# Mutating a nanobody against the SnoaL-like protein of Kangsaoukella pontilimi

Target, the SnoaL-like protein: MPLFFQRLAENHLAGDLNAVLACYAHPLVVYEPTGILIHKTPEDSARRLAERLISLRSGGAVAVKTRLEKTGPVLNKRQPYDVTKTYLDDRHSPVGESRLRYFCRSDTDQIRVELIEILQSFRMDIYPTASVASH

Starting nanobody, numbered sequentially along the chain: QVQLQESGGGLVQPGGSLRLSCAASGLTVSLYIMSWYRQAPGKERELVATTLSNSDVTQYADSVKGRFTISRDNAKNTVSLQMNSLKPEDTAVYYCNLLPLLSSGPRFYWGQGTQVTVSS

In silico complex, binder last:
């Protein structure tokens, strides 16, 4: 499971959205602090992933490290995973982080994400970044 | 494969304006990120502005906010950068960059660049 989330985050940051979407089950429910979003199709997820990617690139993110903080109990063949993503710039300095809970279905040969809770949105206000373009 | 062609560079006085354009050919996807980068002599390349193909999401470097505007013509797969209130510090080669998001091809495409010179 740690390698699954690391690869998922790396593929997103690289813009390989087909690889990310291959791990999603649709309809996908996303709980954000501002409300509940339902991605009915892979295209809905792709658009949202693209919007997040612009924010990451503008913040100077070129690498990501994931940490599996917590694994919840398996209920009805689904298991929650709490993951912290730390984004790094080209000097390996942290530029932001986010925390998500992924609900993965694990009763098949392939892991599928069915629901995402955003526990902490990507926040750059924790790190002094993005205010100077000429580094 | 995707090819990018920049145009619109030139020599302009401080306080002047230029409009850069970047046309993409060979693009087979409707979801992509287009960006402008610039590189001054002896300096590293820096991100100037970026936009998403299917939304109004844009981002700008702090040094150009309020002066530069990125815009898009989806019918022509063209992105433009309107540069107002130009300063000598804006002198650089400006590069268009494209990241297709649902393609099986290469991750990044670069144009060959267009020179912008701000000098009296």

All structures and binding outcomes here came from computational prediction, and none was measured.

## Ser103→Tyr

Once Ser103→Tyr was made, the predicted interaction with the target was badly undermined. Ser103, in the nanobody's CDR3, had only grazed the target's Asn18. With tyrosine there, no reliable bound arrangement emerged, so there were no new contacts to inspect. A large aromatic ring may simply not fit where the serine sat. The starting sequence remained the working design.

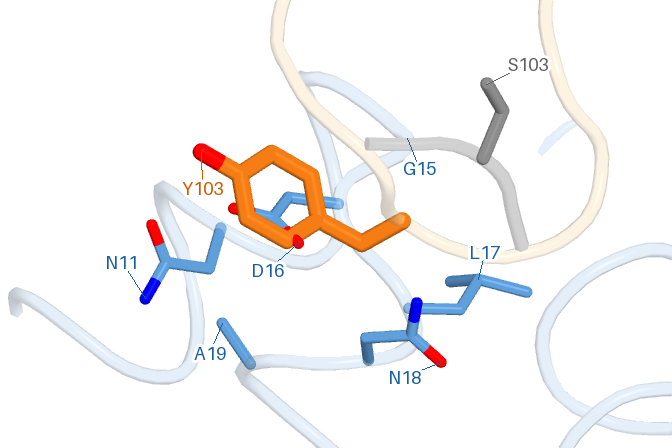
Ser103→Tyr overlaid on the earlier pose near target Asp16, Leu17 and Asn18, with the old side chain in gray, the new one in orange and target residues in blue. These views use one predicted model apiece and draw its polar contacts as dashes; the text follows the consensus of the predictions, so the two can differ.

## Thr50→Phe

For the Thr50→Phe mutant, predicted affinity fell far below that of the working design. Thr50, in CDR2, had rested against Ile54 on a target helix, and the mutant could not be placed on the target with any confidence. Phenylalanine is a reasonable partner for isoleucine in general, but its broad, rigid ring was probably too much for this spot. Threonine stayed.

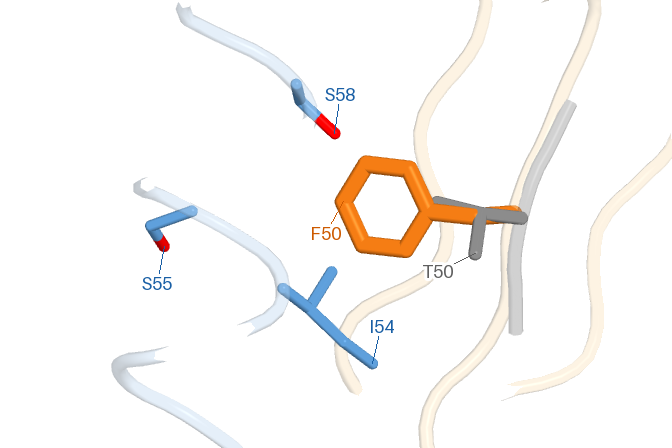
Thr50→Phe superimposed on the earlier pose, beside target Ile54, Ser55 and Ser58.

## Leu101→Phe

The Leu101→Phe mutant was predicted to be a weaker binder than the working design. Leu101 of CDR3 had nestled against the target's Gly15, Leu17 and Ala50. In the mutant the nanobody docked differently, with Phe101 lying against target Val29, Glu114 and Leu115 and making a backbone hydrogen bond to Arg78.

These contacts belonged to another binding mode, so they were no evidence that the ring suited the original site. More likely, that site matched leucine's shape better. The mutation was dropped.

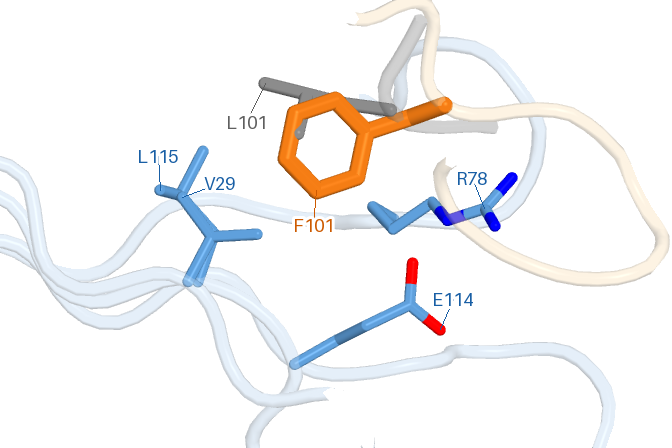
Leu101→Phe with the old binder laid onto the new pose, near target Val29, Arg78, Glu114 and Leu115.

## Ile33→Asp

With Ile33→Asp, binding was expected to decrease sharply relative to the working design. Ile33 of CDR1 had made hydrophobic contact with the target's Leu53 and Ile54, whereas the aspartate mutant yielded no trustworthy complex. Burying a carboxylate against aliphatic side chains strips away its water and offers no polar partner in return, which was a plausible cause. Isoleucine was retained.

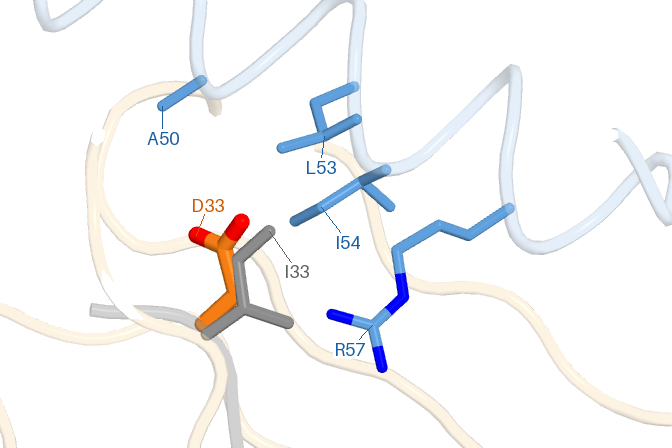
Ile33→Asp overlaid on the earlier pose, with target Ala50, Leu53, Ile54 and Arg57.

## Leu52→Lys

As for Leu52→Lys, the mutant was predicted to bind much more loosely than the working design. Leu52 of CDR2 had covered Ala50 and Ile54 on the same target helix, and with lysine the prediction did not settle on a dependable pose. The target's Glu51 lay nearby, but an acidic neighbor does not guarantee a salt bridge. The nonpolar patch probably suited a branched hydrocarbon better than a long chain with a charged tip. Leucine stayed.

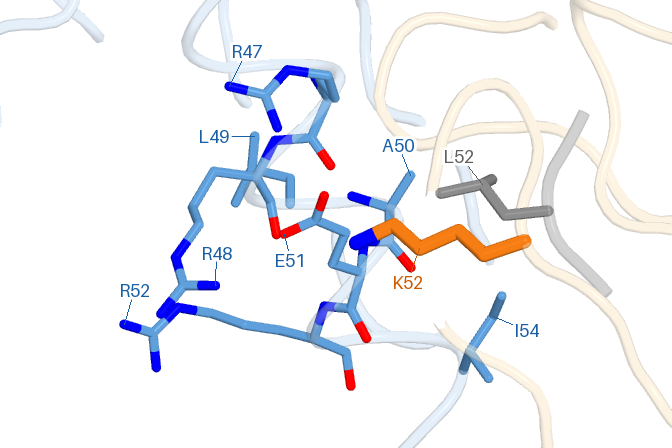
Leu52→Lys superimposed on the earlier pose, near target Arg47, Ala50, Glu51 and Ile54.

## Tyr32→Asn

Once Tyr32→Asn was made, the modelled interaction with the target was strengthened. Neither the tyrosine nor the asparagine at this CDR1 position touched the target consistently, so the contacts did not explain the gain. An indirect effect on the loop was conceivable, since the residue sits between Leu31 and Ile33, which both met the target. This mutant became the working design.

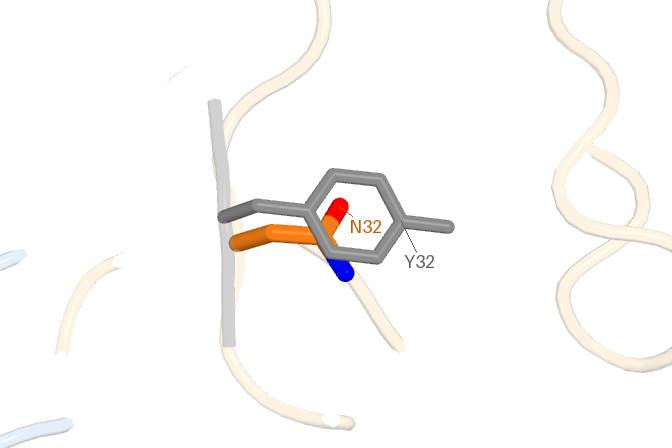
Tyr32→Asn, with no target residue close enough to be drawn.

## Gly105→Arg

For the Gly105→Arg mutant, predicted affinity rose above that of the working design. Position 105, in CDR3, had no lasting contact with the target before or after, and elsewhere the nanobody's Thr50 eased off target Ile54. Neither observation accounted for the improvement. Replacing glycine restricts a backbone and might have steadied the loop, though that was only a guess. Arg105 was carried forward alongside Asn32.

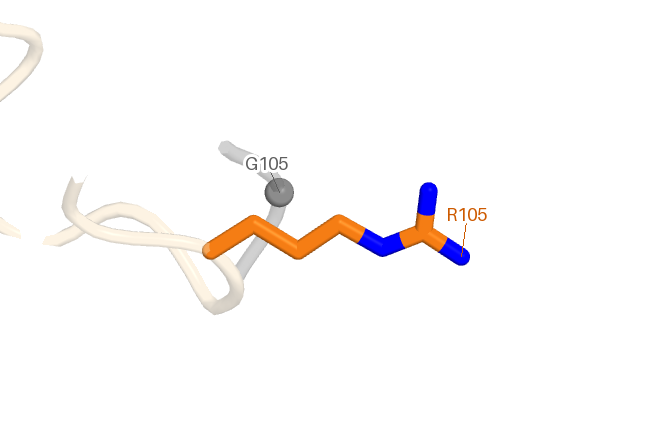
Gly105→Arg, with no target residue near enough to appear.

## Phe108→Asp

The Phe108→Asp mutant was a stronger binder than the working design in the prediction. Phe108, late in CDR3, had leaned on the target's Arg57, and aspartate replaced that contact with a salt bridge. Elsewhere, the nanobody's Leu52 lost its contact with target Ile54, and its Asn54 lost a backbone hydrogen bond to target Arg47.

An aromatic ring can pair with arginine, but a carboxylate can accept hydrogen bonds from the guanidinium group as well as complement its charge. That polar pairing apparently outweighed the losses. The working design now carried Tyr32→Asn + Gly105→Arg + Phe108→Asp.

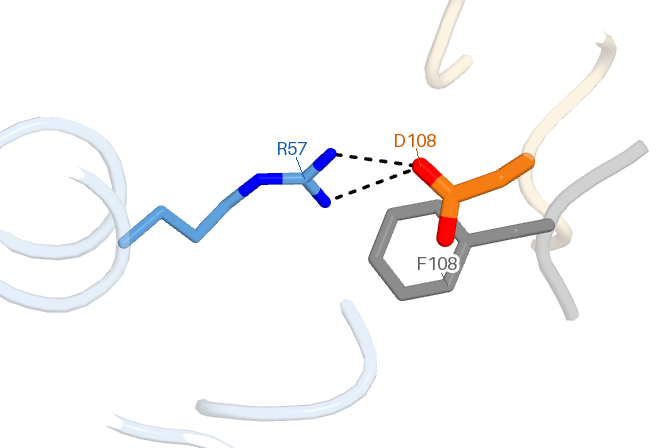
Phe108→Asp next to target Arg57.

## Asp108→Glu

With Asp108→Glu, binding was expected to stay about level with the working design. Glutamate formed a salt bridge to the target's Arg57 just as aspartate had. Both partners are flexible, so they could presumably absorb an extra methylene. With no clear gain, Asp108 stayed.

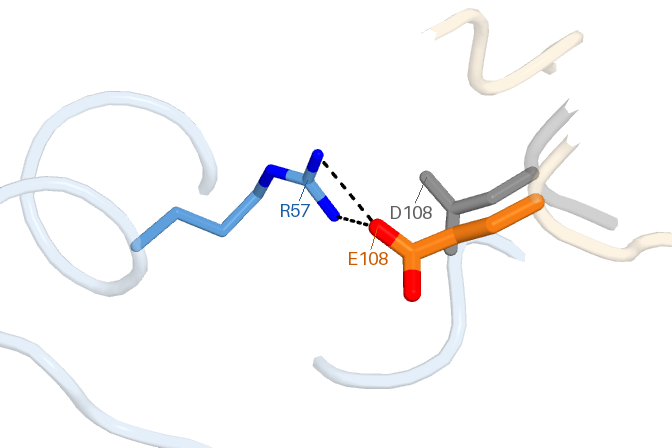
Asp108→Glu beside target Arg57.

## Leu101→Asp

In the case of Leu101→Asp, the nanobody was predicted to hold the target far more loosely than the working design did. Where leucine had packed against target Gly15, Leu17 and Ala50, aspartate only brushed Gly15, and the neighboring Leu102 came away from target Ala46. The nanobody gained a salt bridge from Glu44 to target Arg91 and a backbone hydrogen bond from Asn54 to target Arg47, but these did not compensate.

Taken with the phenylalanine result, this suggested that position 101 needed both nonpolar character and a leucine-like shape. The mutation was not kept.

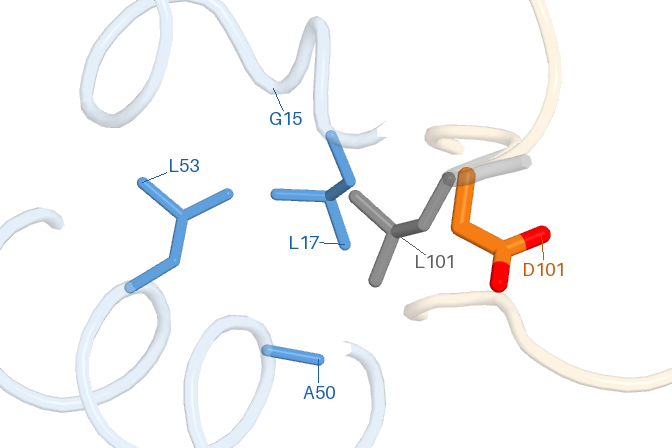
Leu101→Asp among target Gly15, Leu17, Ala50 and Leu53.

## Asp108→Asn

Once Asp108→Asn was made, the predicted interaction remained much as in the working design. The salt bridge to the target's Arg57 became a hydrogen bond, and the nanobody's framework residue Tyr37 lost its own hydrogen bond to that arginine.

This qualified the salt bridge explanation. A neutral amide did about as well as either acid, so a well-placed hydrogen bond acceptor may have mattered more than the formal charge. Aspartate remained in place.

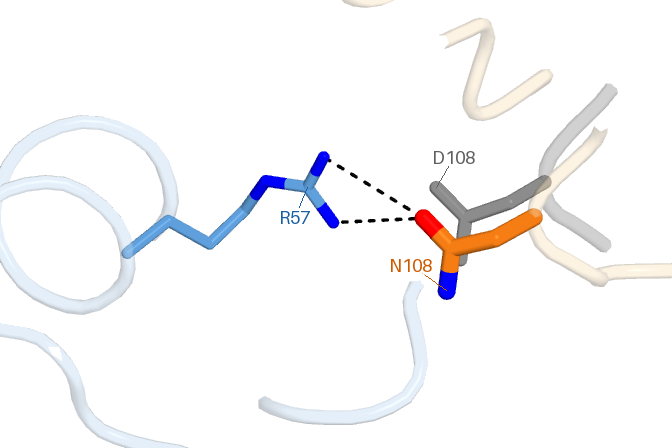
Asp108→Asn alongside target Arg57.

## Leu99→Tyr

For the Leu99→Tyr mutant, computed affinity dropped steeply relative to the working design. Leu99 of CDR3 had made only light contact with target Ala14, Gly15, Leu53 and Arg57. Tyrosine packed against Gly15 and hydrogen-bonded to the backbone of Ala14 and Gly15, while the nanobody's Leu52 and Asn54 regained their contacts with target Ile54 and Arg47.

However, the nanobody's Ile33 left target Leu53, and both Tyr37 and Asn97 lost their hydrogen bonds to target Arg57. The longer side chain seemed to have made its own contacts at the expense of the surrounding fit. Leucine was retained.

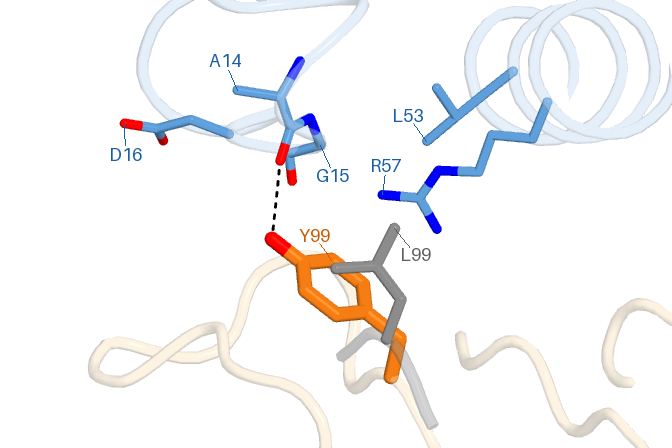
Leu99→Tyr with target Ala14, Gly15, Asp16, Leu53 and Arg57.

## Thr50→Leu

The Thr50→Leu mutant was about equal to the working design in predicted binding. By this stage Thr50 only skimmed the target's Ile54 and Ser58. Leucine sat more firmly against Ser58, while the nanobody's Tyr37 and Asn97 lost their hydrogen bonds to target Arg57.

The gain and losses may have cancelled, or those bonds may have contributed little. Position 50 thus accepted a moderately larger aliphatic residue, although it had not accepted phenylalanine in the starting sequence. Threonine stayed.

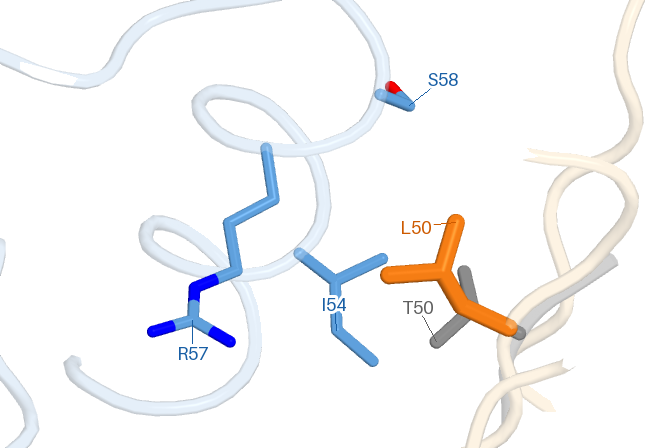
Thr50→Leu near target Ile54, Arg57 and Ser58.

## Leu102→Ile

With Leu102→Ile, binding was expected to remain roughly where it was in the working design. Leu102 of CDR3 had contacted target Leu17 and Ala46 and made a backbone hydrogen bond to Asn18. Isoleucine kept only the Leu17 contact, but the adjacent Leu101 gained a main-chain hydrogen bond with the backbone of Leu17. The loop apparently adjusted to the different branching at little cost. The working design was unchanged.

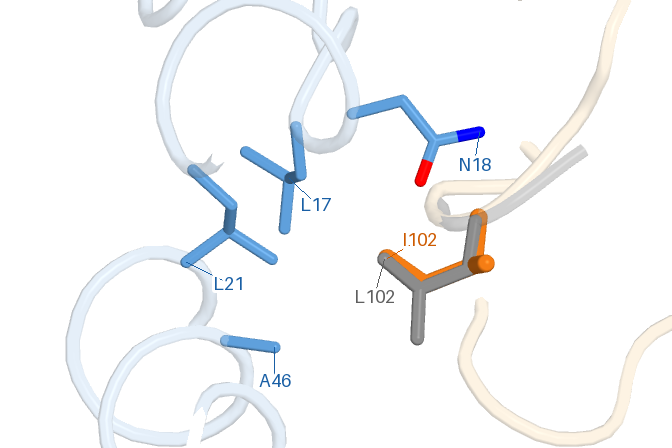
Leu102→Ile with target Leu17, Asn18, Leu21 and Ala46.

## Asp108→Trp

As for Asp108→Trp, the mutant was predicted to bind more loosely than the working design. Tryptophan lay against the target's Arg57, much as the original phenylalanine had, and the salt bridge was gone. Both aromatics had now trailed aspartate, while glutamate and asparagine had matched it. The arginine seemed to prefer a side-chain oxygen to a ring, and Asp108 was kept.

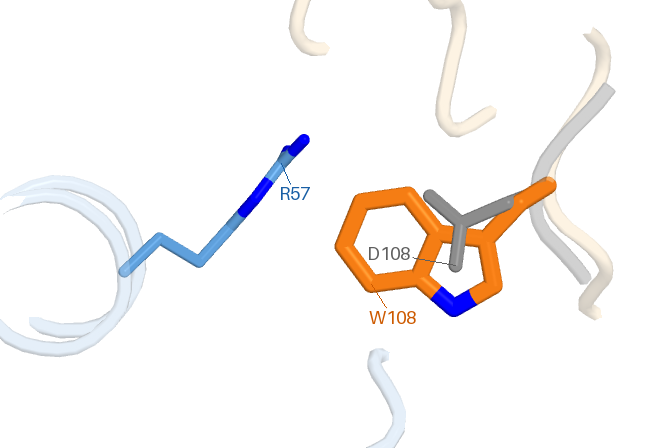
Asp108→Trp next to target Arg57.

## Pro100→Phe

Once Pro100→Phe was made, the modelled interaction was greatly weakened compared with the working design. Proline and phenylalanine alike made only glancing contact with the target's Gly15, and the nanobody's Leu52 even regained target Ile54, so the contacts offered no explanation. Proline restricts the backbone, and it may have held CDR3 in the shape that presented Leu101 and Leu102. The mutation was discarded.

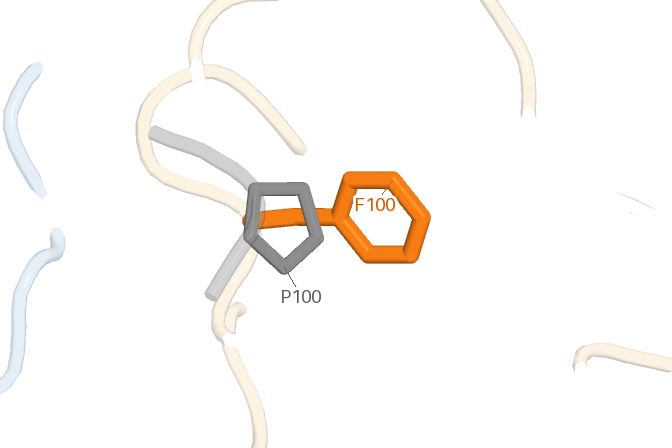
Pro100→Phe, with no target residue within drawing range.

## Ile33→Phe

For the Ile33→Phe mutant, predicted affinity fell far short of the working design's. Phenylalanine kept isoleucine's contacts with target Leu53 and Ile54 and also reached Ala50 and Arg57, while the nanobody's Val57 lost touch with target Glu51.

Touching more of the target did not mean fitting it better, and the ring may have crowded the helix enough to shift CDR2. Considering the aspartate result too, position 33 appeared to need a compact hydrophobic residue. Isoleucine stayed.

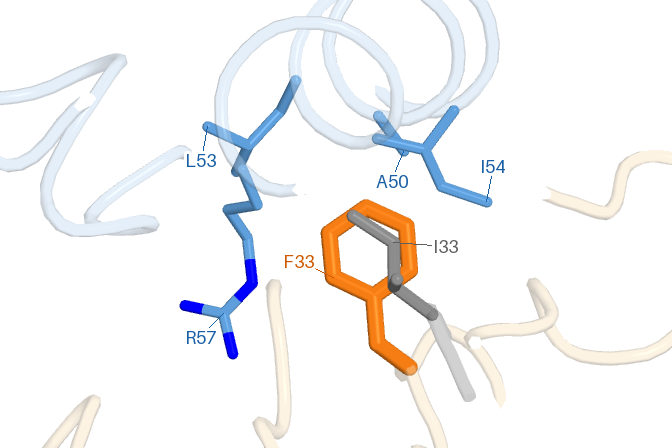
Ile33→Phe against target Ala50, Leu53, Ile54 and Arg57.

## The resulting design

The best design overall was Tyr32→Asn + Gly105→Arg + Phe108→Asp. It was predicted to bind far better than the starting nanobody, with a confidently modelled interface.

Final sequence: QVQLQESGGGLVQPGGSLRLSCAASGLTVSLNIMSWYRQAPGKERELVATTLSNSDVTQYADSVKGRFTISRDNAKNTVSLQMNSLKPEDTAVYYCNLLPLLSSRPRDYWGQGTQVTVSS

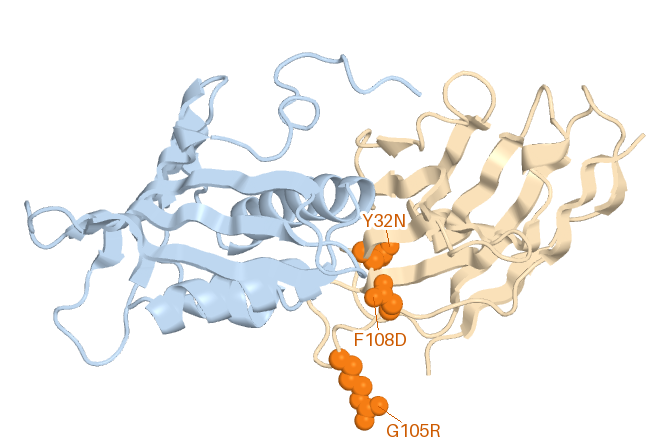
The whole final complex, with the target in pale blue, the nanobody in pale orange and the side chains that differ from the start as orange spheres.

## What this target wants from a binder

The predictions favored medium-sized aliphatic side chains over the target's nonpolar surface. The binder's Ile33 covered target Leu53 and Ile54, Leu52 met Ala50, and Leu101 sat against Gly15, Leu17 and Ala50. Leucine or isoleucine served at binder position 102, against target Leu17. Around this core, the binder's Leu31, Leu47, Val57 and Gln59 also touched the helix running through target Ala46 to Ser58, but they were never varied.

At target Arg57, the predictions favored a polar acceptor at binder position 108, with aspartate, glutamate and asparagine about equal. The binder's Tyr37 and Asn97 also hydrogen-bonded to this arginine, although those bonds could be lost without a clear net penalty. Asn32 and Arg105 each helped without steady target contact, and Pro100 was worth keeping, possibly for loop shape.

The predictions disfavored the charged residues tried at binder positions 33, 52 and 101, and the aromatic rings introduced at 33, 50, 99, 100, 101, 103 and 108. Overall they favored a close aliphatic fit with a polar partner for Arg57, even over bulkier side chains that touched more of the target.